# Designing a minibinder against a Cupriavidus DUF4936 domain-containing protein

Target sequence: MSDHVFVYFRVPEALATEALPHWHRWMETVAEATGIGGTLMRRPETRAGVQTWMECYADVPPAFDATLAGLWRQSGLDQWVDGERQVEHFIDLDML

Starting binder, 82 residues: SELADKLLPEIFALLQKFLNKLKDKEEGKKVAQQVKEAIEKLEKEIEENVKDPKAKKKYENRADDYALQLDYFKGKFEKLHQ

In silico complex, binder last:
Amino acid sequence: MSDHVFVYFRVPEALATEALPHWHRWMETVAEATGIGGTLMRRPETRAGVQTWMECYADVPPAFDATLAGLWRQSGLDQWVDGERQVEHFIDLDML
Amino acid sequence: SELADKLLPEIFALLQKFLNKLKDKEEGKKVAQQVKEAIEKLEKEIEENVKDPKAKKKYENRADDYALQLDYFKGKFEKLHQ
């Protein structure tokens, strides 16, 4: 067990099917650059026409957040995101 | 809402605690319940006391984020203790 990074955002329901293969490719890009394969999840509920999606990355190295941010800025994927994208880092204290 | 603004960092801290207690079956169960209750308290506060539509959407989005994160950690917890 080590540090985790979670990324949260809203995707318009009408665009979700089209967006999904872009996210699969995005997460392959992240894995190629960092060695960290992620998991993509969403809530089953749609709220006000949007879905809540989450990228989950486990065992992240120290520079992961900066690398992820840099890759994201070049991705062009913000067009599929409604509103803000949140990135949160969890520290695994069992490694102490 | 002052209460909602206080609950968000509290939920984050509880989720951090849950991650750090995943190996402890009894403490992990306790913390998972604490996360669930804090999210429910936030949802009730949003429903009853947040009137501004933009603020309501923002808080609802964060509640949805944390509910999904709880489900992820619960999945790991259950797999670890089977």

All structures and binding changes described here were computed, and none was measured in the lab.

## Round 1: K41->E

Binder K41, in helix 2, had no lasting contact with the target. Reversing its charge was predicted to leave binding essentially unchanged. The glutamate found no partner either, probably explaining the indifference, and the starting design remained the template.

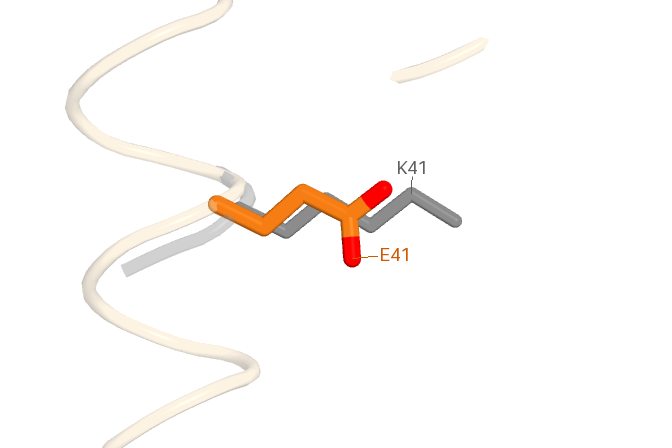
Binder K41->E with no target residue in range, in the close-up colours of gray for old side chains, orange for new and blue for the target. In every panel, a dashed line is a polar contact in that particular model; the text counts only contacts that most of the models share.

## Round 2: F12->V/L15->M/L19->R

All three helix 1 residues lay against target F90, and F12 also met target E88. The combination was predicted to improve binding and became the template.

V12 and M15 lost touch with the target, while R19 kept the F90 contact and formed a salt bridge to target D92. Binder D71 paired with target R43, although binder Q16 and N20 lost hydrogen bonds to the target backbone. The new charge pairs may have outweighed the losses, but no mutation could be credited alone.

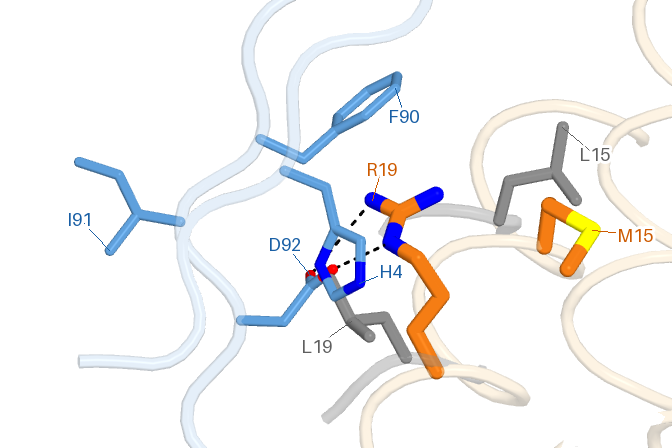
Binder L19->R and L15->M near target H4, F90, I91 and D92.

## Round 3: N20->F/E43->A

Binder N20 grazed target D92, L93 and D94, while E43 in helix 2 brushed target R47. Predicted binding was impaired, so the pair was dropped. F20 rested against target L93 and D94, and A43 reached nothing. An aromatic ring may have suited this acidic loop poorly, or the lost charge near R47 may have mattered.

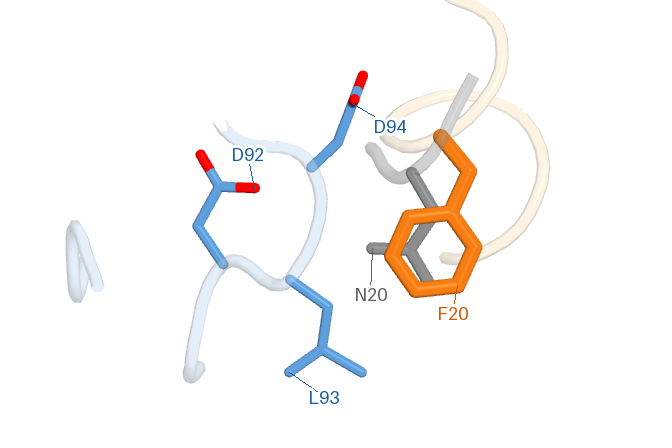
Binder N20->F beside target D92, L93 and D94.

## Round 4: M15->L/Q69->A

Binder M15 had no stable partner, whereas Q69 in helix 3 touched target F6 and hydrogen-bonded to target Y8. Together the mutations were predicted to improve binding, and both entered the template.

L15 recovered its contact with target F90, binder Q16 regained its hydrogen bond to the target I91 backbone, and A69 sat against F6 and Y8. A small nonpolar side chain plausibly suited those rings, though the restored leucine could also account for the gain.

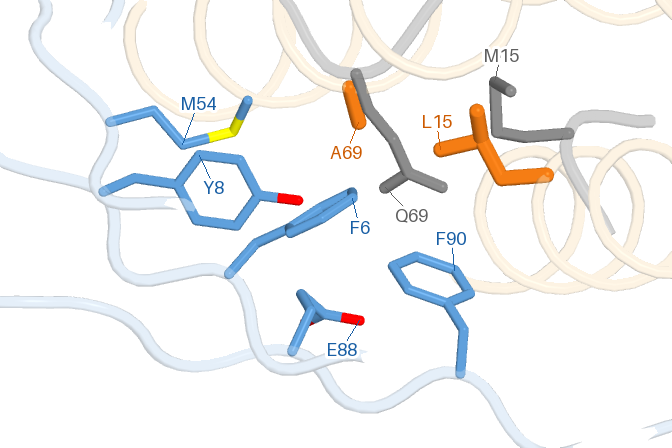
Binder Q69->A and M15->L with target F6, Y8, M54, E88 and F90.

## Round 5: L15->M/Q16->F/R62->Q

Binder L15 and Q16 leaned on target F90, with Q16 also bonding to the target I91 backbone. R62 in helix 3 hydrogen-bonded to target Q86 and paired with target E88. This set was predicted to impair binding severely and was discarded.

The variant could not be placed reliably on the target. Since M15 had been tolerated before, the likelier causes were phenylalanine's inability to make the side-chain hydrogen bond and the loss of charge at 62.

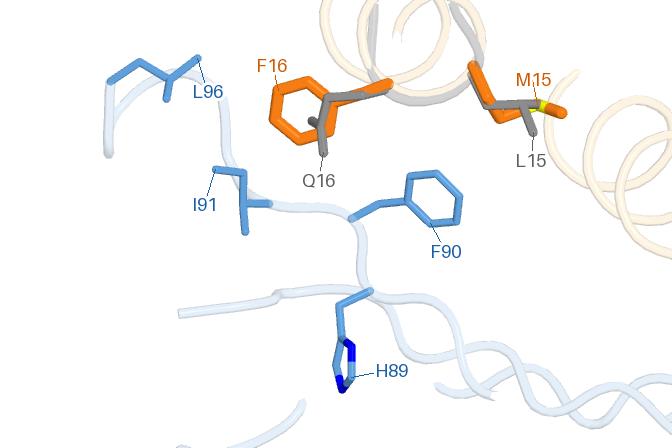
Binder Q16->F and L15->M, overlaid on the template's pose, near target H89, F90 and I91.

## Round 6: L68->Y/K76->S

In helix 3, binder L68 nestled among target M41, R42, R43, T52, W53 and M54, while K76 only skimmed target H4. A large impairment of binding was predicted, and the template stood. No trustworthy complex emerged. Tyrosine may have been too bulky for the leucine's site, although the serine's share was unknown.

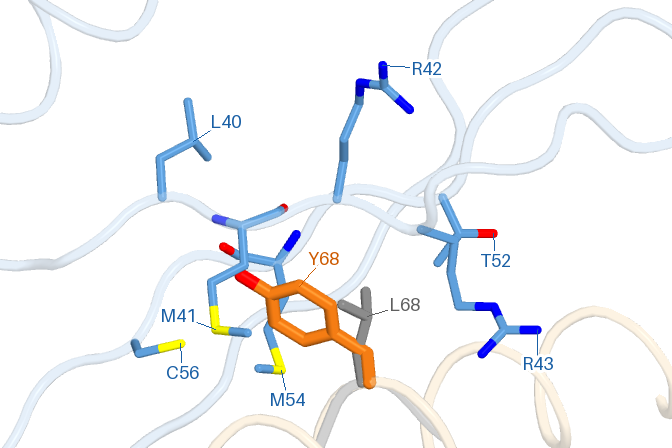
Binder L68->Y, overlaid on the template's pose, among target M41, R42, R43, T52 and M54.

## Round 7: L15->G

Binder L15 lay against the ring of target F90. Removing its side chain was predicted to impair binding, so leucine stayed. G15 scarcely reached F90. Glycine offers little nonpolar surface and tends to destabilize helices, and either effect could have loosened helix 1.

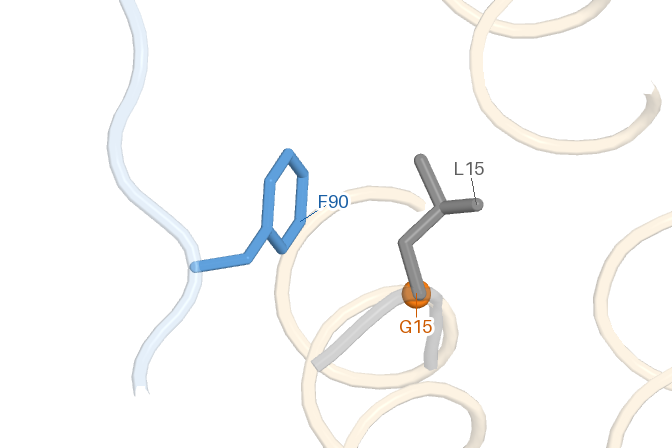
Binder L15->G next to target F90.

## Round 8: L68->W

Binder L68 again sat between the target strands carrying M41 and M54. Tryptophan alone was predicted to impair binding drastically and was rejected. The model gave no dependable binding arrangement. With the mutation isolated, the likely lesson was that this site fitted leucine closely and could not take a large ring.

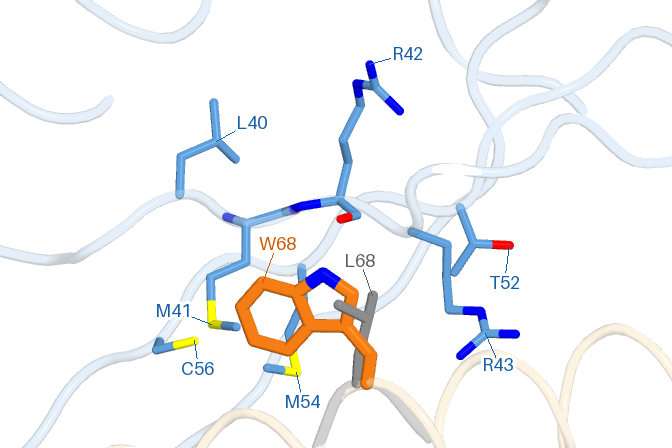
Binder L68->W, overlaid on the template's pose, among target M41, R42, R43, T52 and M54.

## Round 9: A69->W

Binder A69 faced target F6 and Y8. The prediction was for sharply impaired binding, and alanine was retained.

W69 touched target F6 and F90 but not Y8. Meanwhile, binder L15 lost F90 and binder Q16 lost its backbone hydrogen bond. The position had accommodated glutamine and alanine, but the rigid indole probably pushed helix 1 out of place.

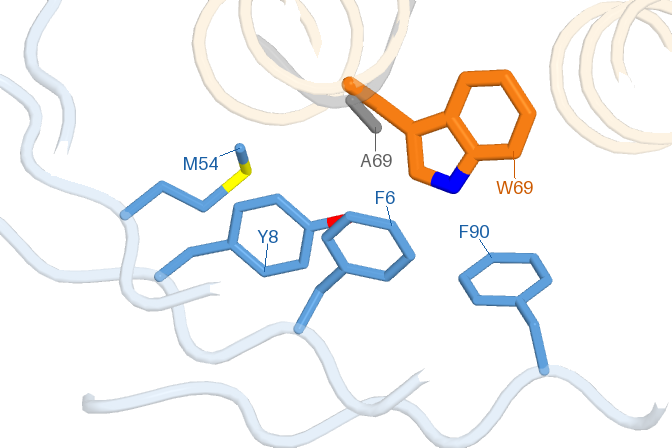
Binder A69->W with target F6, Y8, M54 and F90.

## Round 10: R19->L/K57->R

Binder R19 now paired with target D3 and touched target H4 and D92, while K57 in helix 3 paired with target D82. The double mutation was predicted to improve binding and was carried forward.

L19 returned to target F90, and binder K23 gained a salt bridge to target D94. R57 had no persistent partner in this model. Renewed nonpolar cover for F90 may have helped, but arginine at 19 had also belonged to an improving set, so the preference remained uncertain.

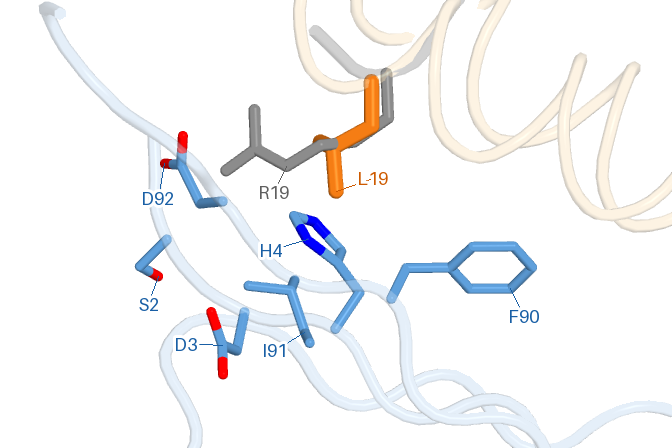
Binder R19->L near target D3, H4, F90 and D92.

## Round 11: E60->A/D64->R

Binder E60 touched target R47. One helical turn along, D64 formed a salt bridge with R47, met target T52 and lay near the like-charged target E45. Binding was predicted to be impaired, and neither mutation was kept.

A60 lost contact, while R64 put a positive charge beside R47. Repulsion there probably cost more than relieving the repulsion with E45 returned.

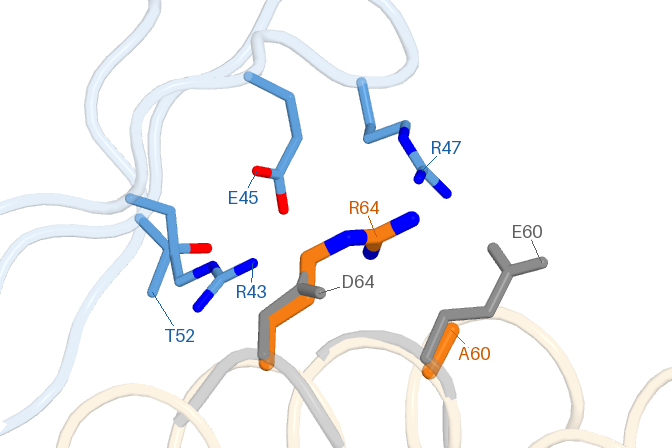
Binder D64->R and E60->A with target R43, E45, R47 and T52.

## Round 12: R62->Y/D64->T

In this template, binder R62 touched target Q86 and lay near the positive target R10, while D64 paired with target R47. Replacing both was predicted to impair binding, leaving the template in place.

Y62 still met Q86, and T64 met target R43 and T52, but the salt bridge and binder E60's contact with R47 disappeared. As in round 11, losing the acid at 64 was a plausible cause, though not an isolated one.

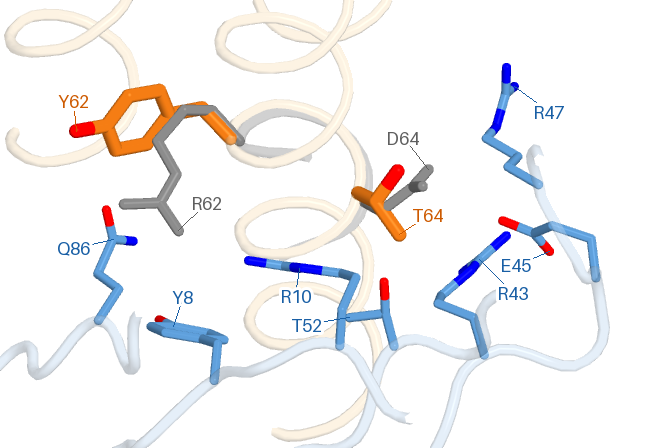
Binder D64->T and R62->Y with target R10, R43, R47, T52 and Q86.

## Round 13: N61->L/Y66->F

Binder N61 rested against target R10, and Y66 hydrogen-bonded to target E88. Predicted binding hardly moved, and the pair was not adopted. L61 kept the R10 contact, while F66, lacking the hydroxyl, only grazed E88. That hydrogen bond may have been dispensable, or offset by a salt bridge that appeared between binder R57 and target D82.

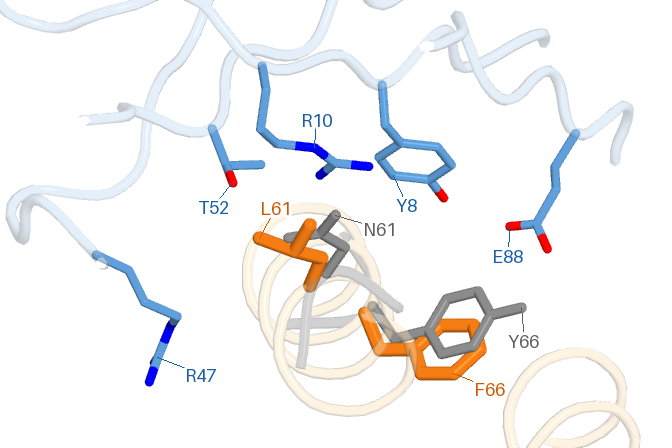
Binder N61->L and Y66->F with target Y8, R10 and E88.

## Round 14: L68->K/F73->E

Binder L68 occupied its site by target M41 and M54, and F73 lay against target H4, F6 and F90. These mutations were predicted to impair binding heavily and were set aside. The binder's placement became too uncertain to read contacts. Both put charges against largely nonpolar surfaces, where shedding water was probably costly.

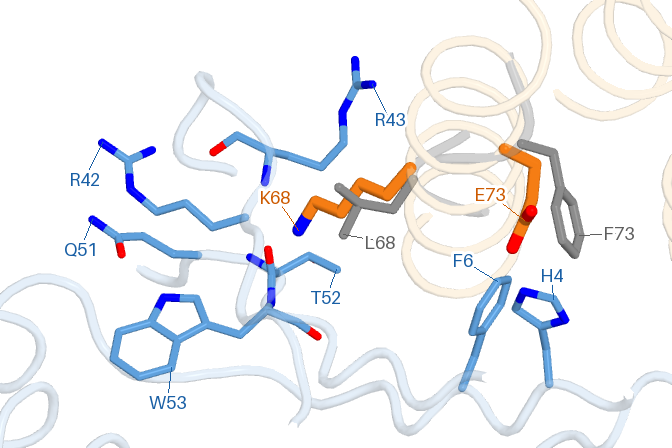
Binder L68->K and F73->E, overlaid on the template's pose, near target H4, F6, R42, R43 and T52.

## Round 15: L19->V/E60->F/R62->H

Binder L19 touched target F90, E60 touched target R47, and R62 touched target Q86. The trio was predicted to impair binding and was not retained. V19 met target D92 instead of F90, F60 stayed against R47, and H62 had only slight contact with Q86. Shorter reach at 19 or 62 may have hurt, as may the loss of an acid near R47.

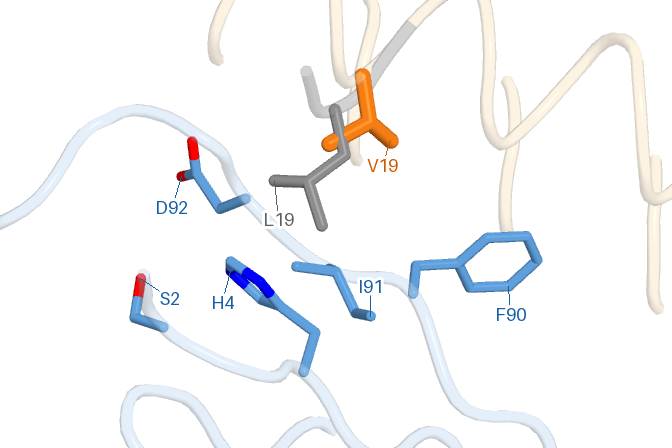
Binder L19->V near target H4, F90, I91 and D92.

## Round 16: V12->F

Binder V12 by now touched target E88. Restoring the original phenylalanine was predicted to improve binding, giving a new template.

F12 reached both E88 and F90 on the target, and binder N20 gained a hydrogen bond to the target I91 backbone. The larger ring probably filled space that valine left open. This suggested that round 2 had advanced despite its valine.

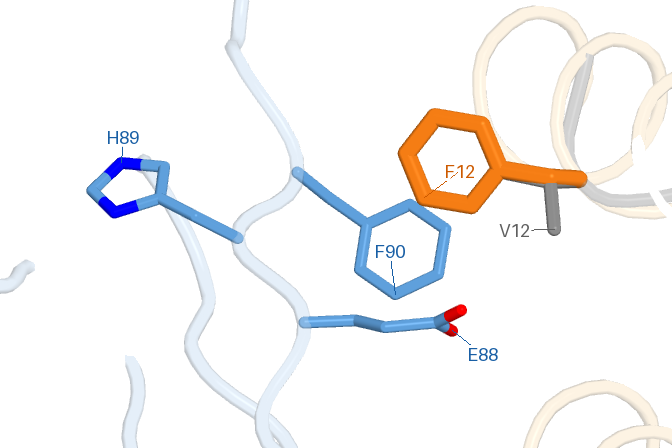
Binder V12->F beside target E88, H89 and F90.

## Round 17: F12->M/E60->Q/L68->A

Binder F12 covered target E88 and F90, E60 met target R47, and L68 contacted target M41, R42, R43, T52 and M54. The model predicted greatly impaired binding, so the template was unchanged.

M12 and Q60 kept their partners, but A68 retained only R43 and M54. An underfilled site at 68 was the likeliest explanation, although the other mutations could have contributed.

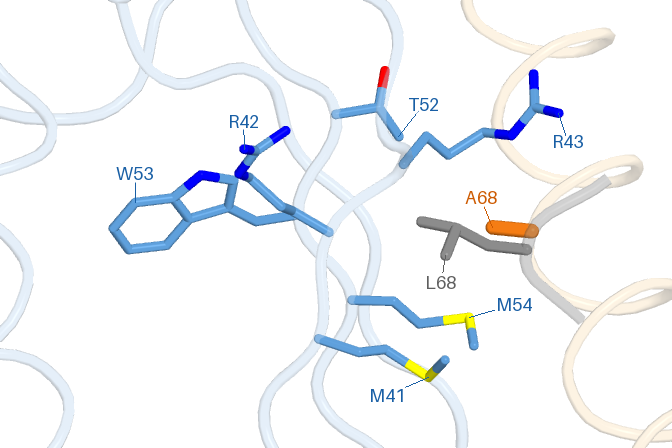
Binder L68->A among target M41, R42, R43, T52 and M54.

## Round 18: N61->Q/R62->K

Binder N61 touched target R10 and bonded to it through the backbone, while R62 met target Q86 and paired with target E88. Little change in binding was predicted, and the template was kept. Q61 still touched R10, and K62 hydrogen-bonded to Q86 while preserving the salt bridge. Lysine apparently supplied the reach and charge of arginine.

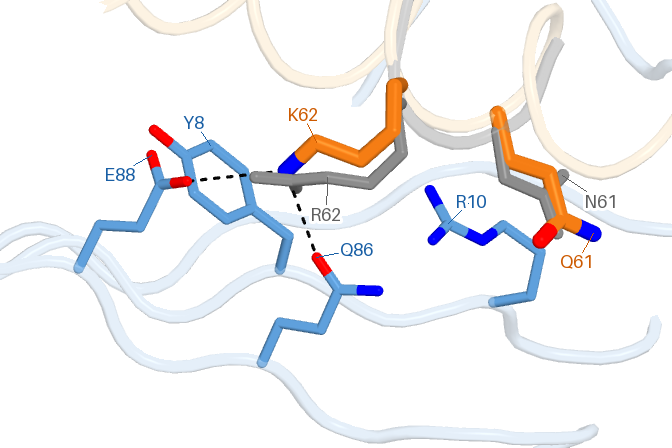
Binder R62->K and N61->Q with target Y8, R10, Q86 and E88.

## Round 19: N61->A/R62->Q/K76->R

Binder N61 contacted target R10, R62 engaged target Q86 and E88, and K76 hydrogen-bonded to target H4. This combination was predicted to impair binding and was dropped. A61 still touched R10 and R76 kept the H4 bond, but Q62 had no lasting partner. The contrast with lysine pointed to the lost positive charge as the probable cause.

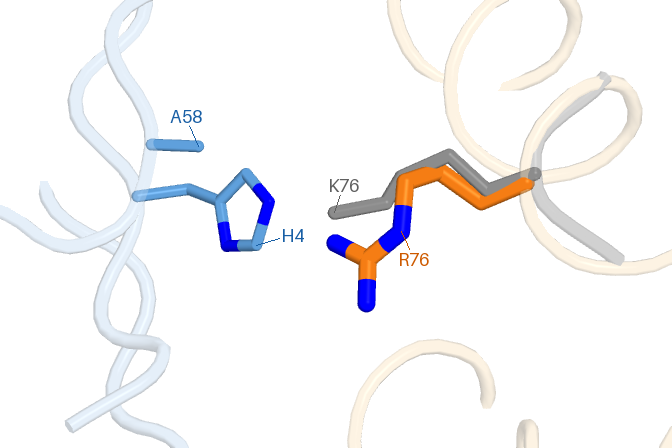
Binder K76->R near target H4 and A58.

## The resulting design

The best design was the template from round 16: SELADKLLPEIFALLQKFLNKLKDKEEGKKVAQQVKEAIEKLEKEIEENVKDPKAKRKYENRADDYALALDYFKGKFEKLHQ

Its predicted binding was far better than the start's, with a confidently modelled interface. All three mutations from round 2 had reverted, leaving only K57->R and Q69->A, neither of which was tested alone. In the final model, binder R57 paired with target D82.

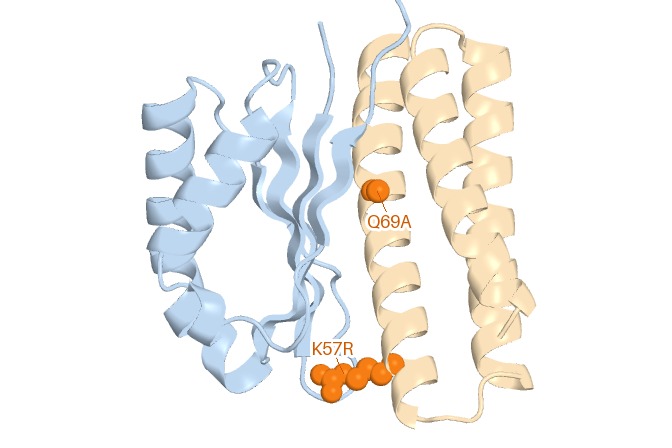
The whole final complex, with the target pale blue, the binder pale orange and side chains that differ from the start as orange spheres.

## What the predictions favored for this target

In helix 3, the predictions favored leucine at binder 68, against target M41 and M54. Every set that made it larger, smaller or charged fared far worse, though only tryptophan was tested alone. Small alanine suited binder 69 beside target F6, where tryptophan was disruptive. Binder Y72 and F73 added aromatic contacts with target H4 and F6.

In helix 1, the predictions favored nonpolar cover for target F90 from binder F12, L15 and L19, with the clearest evidence at 12 and 15. Binder Q16 and N20 supplied hydrogen bonds to the neighboring target backbone.

Around these contacts, the models favored complementary charges: an acid at binder 64 for target R47, and arginine or lysine at binder 62 near target Q86 and E88. Both preferences were inferred from combined mutations. Binder D65 and D71 paired with target R10 and R43 but were never varied, while binder 41 and 61 appeared tolerant.

The features to avoid, according to the predictions, were bulky rings at binder 68 or 69, glycine at 15, charges in place of L68 and F73, and a positive side chain facing target R47.